The target is inositol-1-monophosphatase from Corynebacterium, and the starting design is a 92-residue minibinder.

Target: MDKNNFVSVDPQQLRDLARGWAREAAGLIQSRRAELSDGGDIRDHTKTKSTQVDPVTIVDMAAEEFIVGAIRSMRPDDGIIGEEGTNRASTSGVSWVIDPIDGTVNFIYGIPQYAVSVAAAVDGHVVAGAVINVVSGDLYSAAAGAGATVERSGKTIELKANPVEDLRLALVSTGFAYTPTRRAHQGAIVAQLLGTVRDIRRMGAAALDLCAVAEGRVDAYYEHGINSWDYAAGSLIASEAGAVVVTPPLTALGAEGNRTLACAPGIATEFLTLLEELGGAGTLPA

Starting design: FFSGFTGPGGYEAMRKAIALMVNAEFLKELLEKKEKSEDEKNLIESLKKIIEILAEDLKEMPKYREILRKEVEKEAERTGSPAWKFLAKLLE

Modelled complex:
Amino acid sequence: MDKNNFVSVDPQQLRDLARGWAREAAGLIQSRRAELSDGGDIRDHTKTKSTQVDPVTIVDMAAEEFIVGAIRSMRPDDGIIGEEGTNRASTSGVSWVIDPIDGTVNFIYGIPQYAVSVAAAVDGHVVAGAVINVVSGDLYSAAAGAGATVERSGKTIELKANPVEDLRLALVSTGFAYTPTRRAHQGAIVAQLLGTVRDIRRMGAAALDLCAVAEGRVDAYYEHGINSWDYAAGSLIASEAGAVVVTPPLTALGAEGNRTLACAPGIATEFLTLLEELGGAGTLPA
Amino acid sequence: FFSGFTGPGGYEAMRKAIALMVNAEFLKELLEKKEKSEDEKNLIESLKKIIEILAEDLKEMPKYREILRKEVEKEAERTGSPAWKFLAKLLE
């Protein structure tokens, strides 16, 4: 039961805030990345000490603090759950789950698939969210019960997961953790999937993979061991687009190795069954 | 510069300092644009408020605030930028 149905919380208003903050943070990220690639400032300048702050960490910290500052300015009583540990307790009952740069390796390499993710949660349930592809400017968003959209090239497009009903025709996206043990388990699952599905995509940003299910660019996505700030906004966007979505609770830690999944509805039963058979329904060890 | 951010609260202060310097440079870029959309004008105002909030956080960390103030004053003098001067004033 969404307690905010009564009086004080409007998911569409929270969605509009998430969209604006994601767009503004994307602008900051674009500006700082352009300076890094143009200025030739790719070397870390160790002052005379042993510590270095690499350029990616600088942009990530700045983007997170930018979003945190924007929330504090507009919604001072709201809580914050962030990737960089800028947590704040909520006194309003609303908490924001933020990831300033999802797809950090892609950001480093210049692959145009990295995103800002901003979600609003009430009582552990995501009620609004936005994900922006920083490079393309595509701005995905949803509010609980209102469906999902992308703003692209000045147009608003309603999103719907694909109607595919045959898993052998499904395009499946996934991602990989950082520990060799978990990656070995993930690799074993992928090896078996290749014999069954149409193809695999490993695009490098979980939030955008969830959005890709929502808009029908892939038919399913699964990954183990990602954090709530990676999936909070995208999971709402996918579910509001009609996908079957399975996530850990927002309180779960990525290190636990839990599964996040979004799937076109017509293949969901078969895909969930297959993943269970392959050892991918539960947690994967680190 | 960041080598001085050791000791109690140093990591938190370093995060704020990085964000302030990056946001000041972003503000500088926005102010230098000759033609600004309404969205860019609104972003400038939002960014000023964000910089104020982050600078206020450093009042609880006077050691680190002073380190940042010196660096920001150098940057304000070097560039002459209204953005860097704005941040320098907040850190006085």

Every structure and binding change here comes from a model's prediction of the interface, not from measurement.

The binder lays two helices against a mostly helical face of the target. On helix 1, R15 and K16 form salt bridges with target E65, F26 rests on target G27, L28 and S31, and E29 pairs with target R32. On helix 2, L43, L47 and I50 gather around target F66, while D57 pairs with target R72. Each design is compared with its parent, the best design so far.

## Design 1

L47→M and K49→L alter helix 2, where L47 rests on target F66 and K49 grazes target S73. The pair is predicted to be detrimental to binding, and the parent stays.

M47 only brushes F66, and L49 adds nothing at S73. Binder E12 also ends up near the like-charged target E65. Flexible methionine may cover the aromatic ring less well than branched leucine.

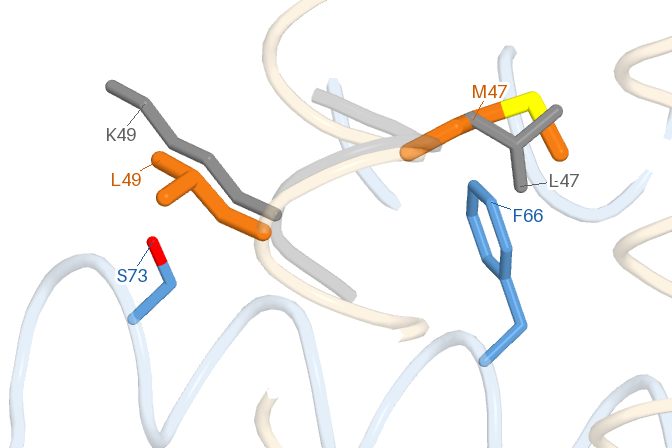
L47→M and K49→L beside target F66 and S73, with old side chains gray, new ones orange and target residues blue. Dashes in these pictures mark polar contacts in a single prediction; a bond that most other predictions lack is treated as absent in the text.

## Design 2

The swaps are E25→D and S46→T. E25 lies against target R32, near the acidic E35, and S46 just reaches target E24. Swapping in both is expected to make a stronger binder, and this becomes the parent.

D25 forms a salt bridge with R32, though it remains near E35. T46 lightly touches target E24, F66 and A70, while binder K16 stops packing on target E65. The new charge pair or threonine's extra methyl could explain the gain.

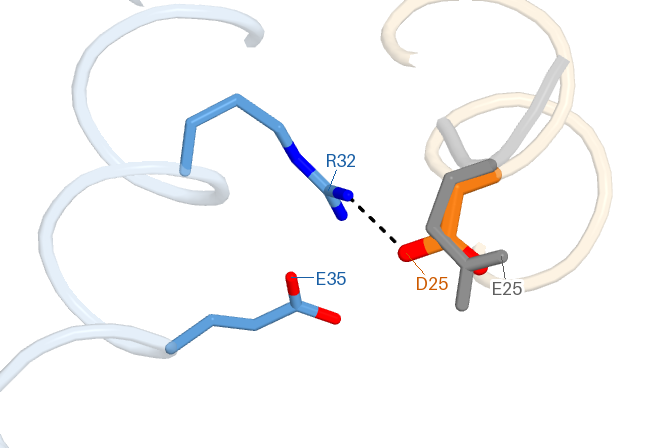
E25→D with target R32 and E35.

## Design 3

N23→W replaces a helix 1 residue that skims target L28 and F66, and I50→W replaces one seated on target F66, G69 and A70. Following these swaps, the binder is predicted to bind far less tightly, so neither is kept.

W23 lies against target L28, E65 and F66 and hydrogen-bonds to the A62 backbone. W50 trades G69 for S73, and binder I53 loses its hold on target R72 and S73. Two bulky rings may wedge helix 2 away, despite the contacts they add.

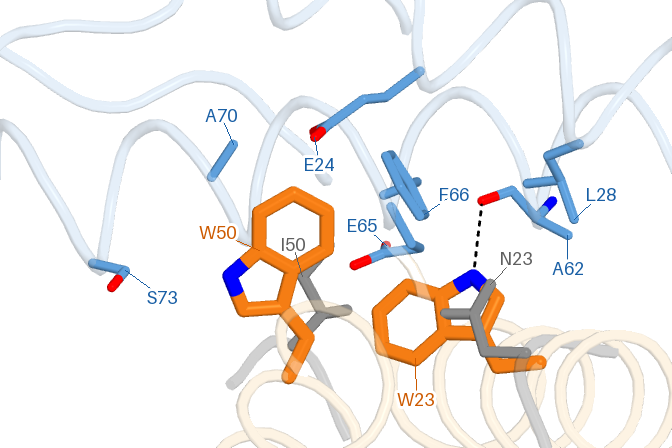
I50→W and N23→W among target L28, A62, E65, F66, A70 and S73.

## Design 4

This design combines R15→V, L43→I and K49→E. R15 lies on target M61 and pairs with E65, L43 covers target E24 and F66, and K49 now leans on target S73. The variant is expected to bind far less avidly, and the parent stands.

The model finds no reliable placement for the binder, so contacts cannot be read. Valine cannot form arginine's salt bridge, and E49 adds acid near an already acidic surface; either could contribute.

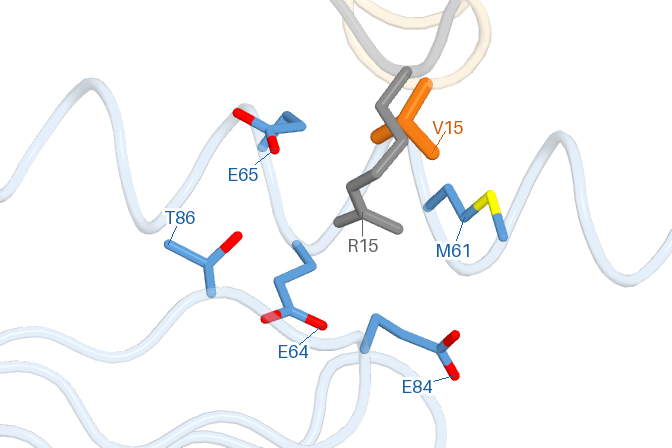
R15→V with target M61, E64, E65, E84 and T86.

## Design 5

T46→W and I50→V sit a turn apart on helix 2. T46 skims target E24, F66 and A70, and I50 rests on target F66, G69 and A70. Together they are predicted to be highly detrimental to binding, and both are dropped.

No dependable docking emerges. Tryptophan is much the larger change and may not fit where threonine already reaches the target, but the pair cannot be separated here.

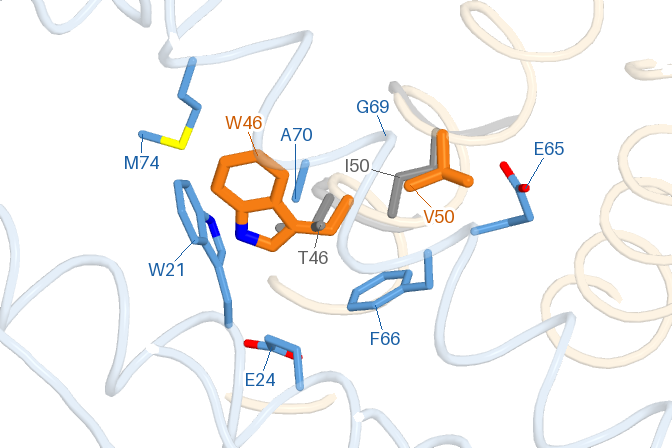
I50→V and T46→W near target W21, E24, F66, G69 and A70.

## Design 6

R15→K changes the partner of target M61 and E65, and I50→R changes the residue over target F66, G69 and A70. Swapping these in is expected to leave a much weaker binder, and the parent is unchanged.

The binder's position is again uncertain. Arginine at 50 would bury a charge against a nonpolar patch. Lysine at 15 keeps its charge but lacks arginine's reach and broad hydrogen-bonding head.

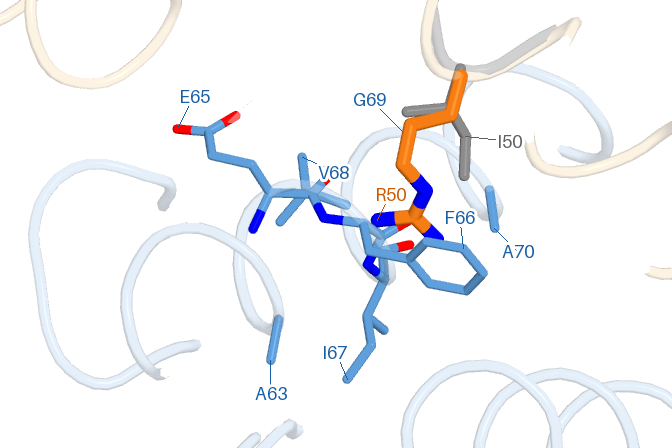
I50→R, with the variant laid onto the earlier design's pose, near target E65, F66, G69 and A70.

## Design 7

D25→E lengthens the acid that pairs with target R32, and D39→A removes a helix 2 acid with no steady target contact. With both, the binder is predicted to bind far less tightly, and they are discarded.

E25 loses the salt bridge but stays near target E35, while A39 makes no lasting contact. The lost pairing may matter, though it hardly explains so large a drop. D39 might help stabilize the start of its own helix.

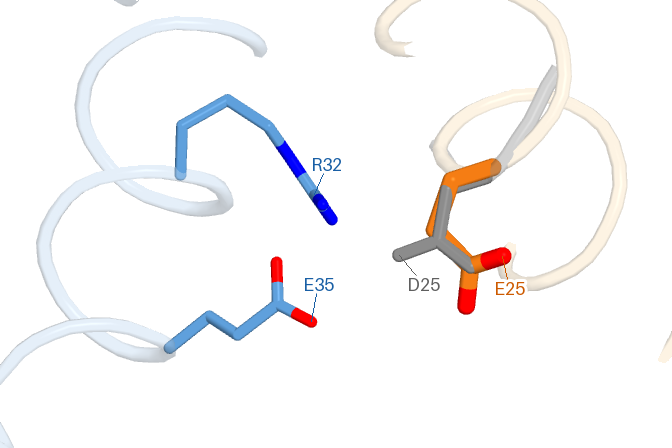
D25→E beside target R32 and E35.

## Design 8

F1→I changes the binder's first residue, which grazes target S50 from a loop. N42→I changes a helix 2 residue with no consistent target contact. This variant is computed to bind much less avidly, so the parent remains.

I1 slips away from S50, and I42 just reaches target E24. These marginal contacts do not account for the result.

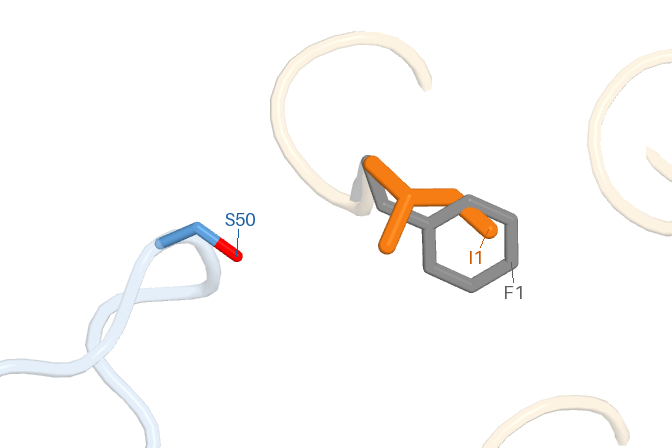
F1→I with target S50.

## Design 9

L43→Q and I50→L both border target F66. L43 also covers target E24, and I50 covers target G69 and A70. The pair is predicted to harm binding greatly and is not carried forward.

Q43 stays on E24 and hydrogen-bonds to its backbone, but leaves F66. L50 holds F66 and G69 but loses A70. Binder F26 gains contact with target R32. The new contacts seem a poor exchange for nonpolar cover around F66.

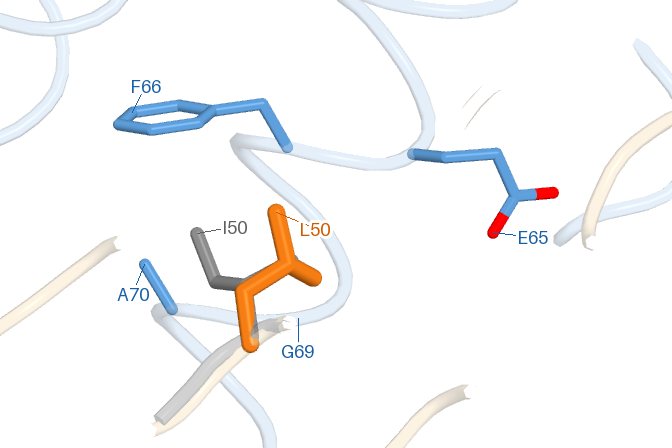
I50→L with target E65, F66, G69 and A70.

## Design 10

The swaps are I18→V, N42→R and I51→M. I18 on helix 1 rests on target I58, while N42 and I51 have no steady target contact. Swapping in all three is expected to give a stronger binder, which becomes the parent.

V18 keeps I58 and adds target M61, R42 brushes target E24, and M51 still makes no stable contact. Binder E29 also no longer sits close to target E35. A snugger fit and friendlier charges are plausible reasons, but no single swap is isolated.

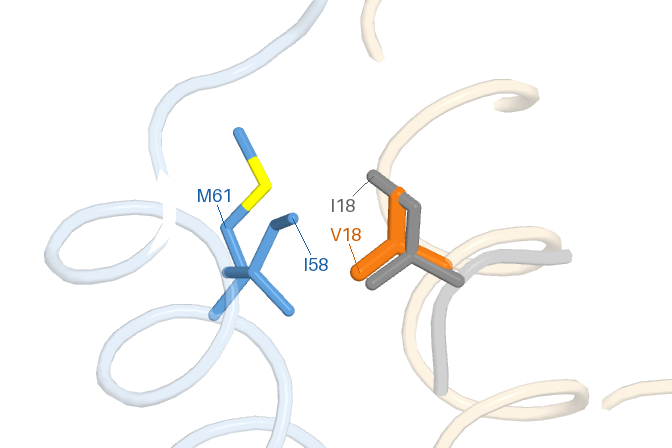
I18→V with target I58 and M61.

## Design 11

K16→E, L54→R and D57→E arrive together. K16 sits near the like-charged target R72, L54 grazes target E65, and D57 forms a salt bridge with R72. Following these swaps, the binder is predicted to bind far less tightly, and the parent holds.

The model cannot settle on a bound arrangement. E16 could repel E65 and R54 could repel R72, so reshuffling charges where both signs lie close together may create more conflicts than it resolves.

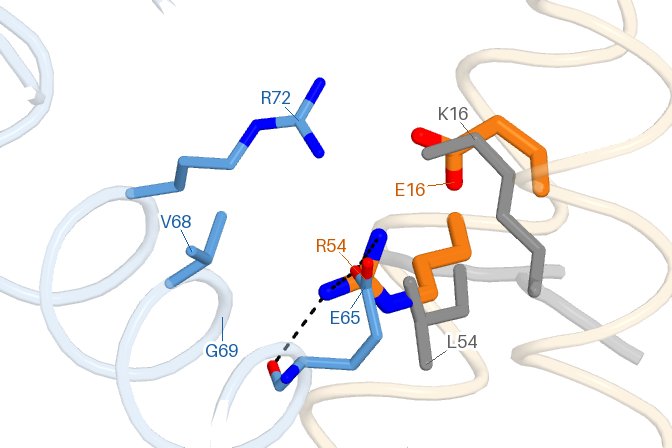
L54→R and K16→E near target E65, V68, G69 and R72.

## Design 12

N23→L replaces the polar residue skimming target L28 and F66, and I50→V trims the residue on target F66, G69 and A70. The variant is predicted to bind more avidly, and it takes over as parent.

L23 sits firmly on L28 and F66, and V50 retains all of isoleucine's partners. Binder L54 settles onto target E65, though V18 lets go of target M61. Leucine probably fills a nonpolar gap without tryptophan's bulk. Valine is evidently tolerated at 50, which casts more suspicion on W46 in design 5.

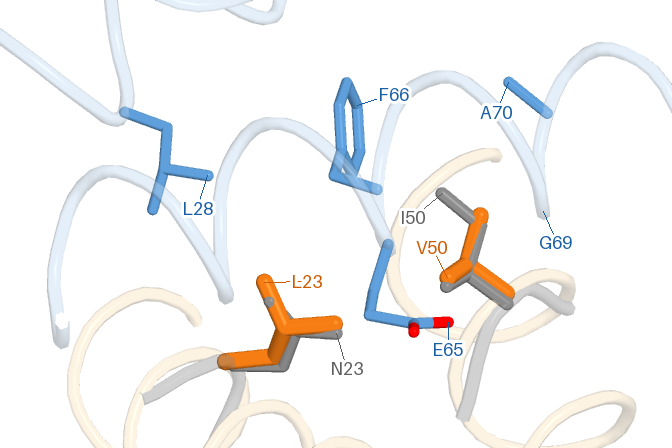
I50→V and N23→L with target L28, E65, F66, G69 and A70.

## Design 13

E12→D, V22→S and D25→E all lie on helix 1. E12 has no steady target contact, V22 rests on target R32 and A62, and D25 is near target E35, now without its salt bridge. The set is predicted to be about neutral for binding, and the parent is retained.

D12 stays clear of the target, S22 keeps R32 but loses A62, and E25 leans on R32 while still near E35. Binder M14 and V18 pick up target V53 and M61, respectively, perhaps offsetting the loss. Glutamate at 25 is thus tolerable in this setting, unlike the combination in design 7.

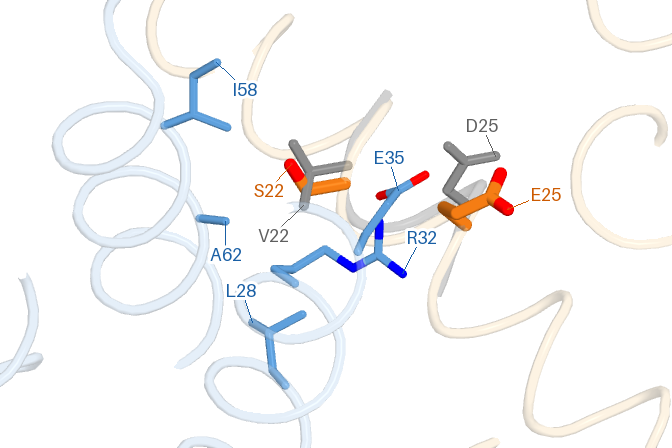
V22→S and D25→E near target L28, R32, E35, I58 and A62.

## Design 14

K16→Q, E29→V and D57→Q each remove a charge. K16 now pairs with target E65, E29 pairs with target R32 and hydrogen-bonds to S31, and D57 pairs with target R72. Swapping them in is expected to leave a far weaker binder, so they are set aside.

Q16 only brushes E65, V29 skims R32 and target E35, and Q57 meets R72 through packing and a hydrogen bond. Binder D25 regains its bridge to R32, apparently too little to replace the lost charge pairs.

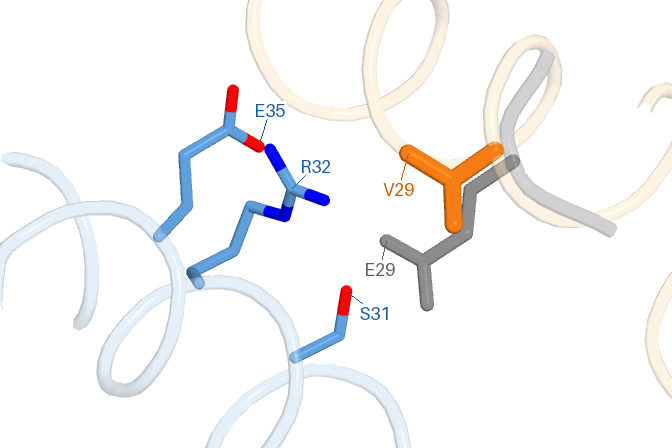
E29→V with target S31, R32 and E35.

## Design 15

The swaps are R15→T and L47→R. In this parent, R15 lies on target M61 and E84 and bridges to E64 and E65, while L47 rests on target F66. The binder is predicted to bind much less tightly with them, and the parent stays.

No trustworthy placement is found. Threonine is too short and uncharged to serve the acidic cluster, and R47 would bring a charge into the nonpolar contact around F66.

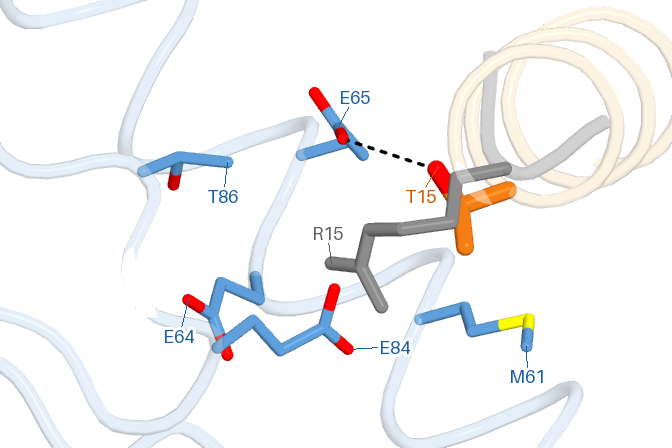
R15→T with target M61, E64, E65, E84 and T86.

## Design 16

This design carries A19→I, D25→Y and D39→R. A19 sits against target E65, D25 is near target E35, and D39 has no steady target contact. The variant is expected to bind far less avidly, and none of the swaps is kept.

I19 touches target M61 and E65, Y25 lies on E35, and R39 presses against the like-charged target R23. Binder R15 loses its bridge to target E64, V22 leaves target A62, and K16 moves away from target R72. Bulk at 19 may lift helix 1, and repulsion at 39 may add to the cost.

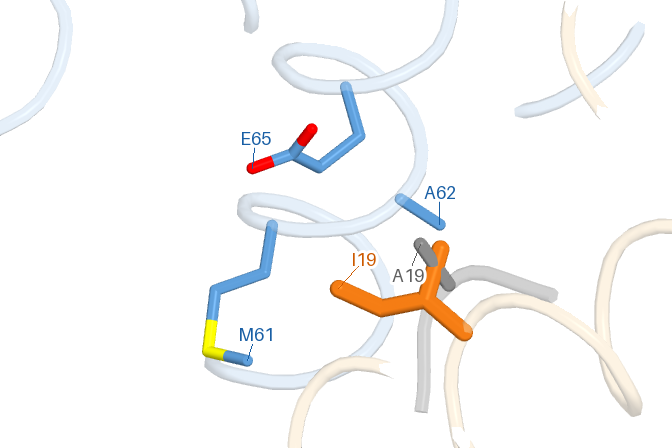
A19→I with target M61, A62 and E65.

## The final design

Design 12 is the best overall, with a confidently modelled interface and predicted binding far better than the start. It carries I18→V, N23→L, E25→D, N42→R, S46→T, I50→V and I51→M.

Final design: FFSGFTGPGGYEAMRKAVALMVLADFLKELLEKKEKSEDEKRLIETLKKVMEILAEDLKEMPKYREILRKEVEKEAERTGSPAWKFLAKLLE

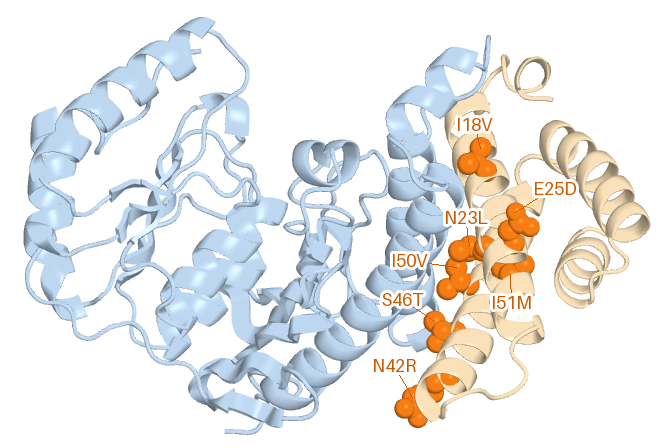
The final complex, with the target pale blue, the binder pale orange and side chains that differ from the start as orange spheres.

## What the target wants

The predictions favor medium-sized nonpolar side chains around target F66 and L28: leucine at binder positions 23, 43 and 47, with F26 alongside. Valine or isoleucine suits position 50, over target G69 and A70. Compact residues fit elsewhere, with V18 on target I58, A19 against target E65, and T46 touching F66 and hydrogen-bonding to target E24.

Around that core, they favor complementary charges: binder R15 for target E64 and E65, K16 for E65, E29 for R32, and D57 for R72. Every design replacing R15 loses a reliable placement, although other swaps always come with it.

They disfavor tryptophan at 23, 46 or 50, polar or charged residues at 43, 47 or 50, and stripping out the salt bridges. Because the swaps come in groups, these preferences are inferences from combinations.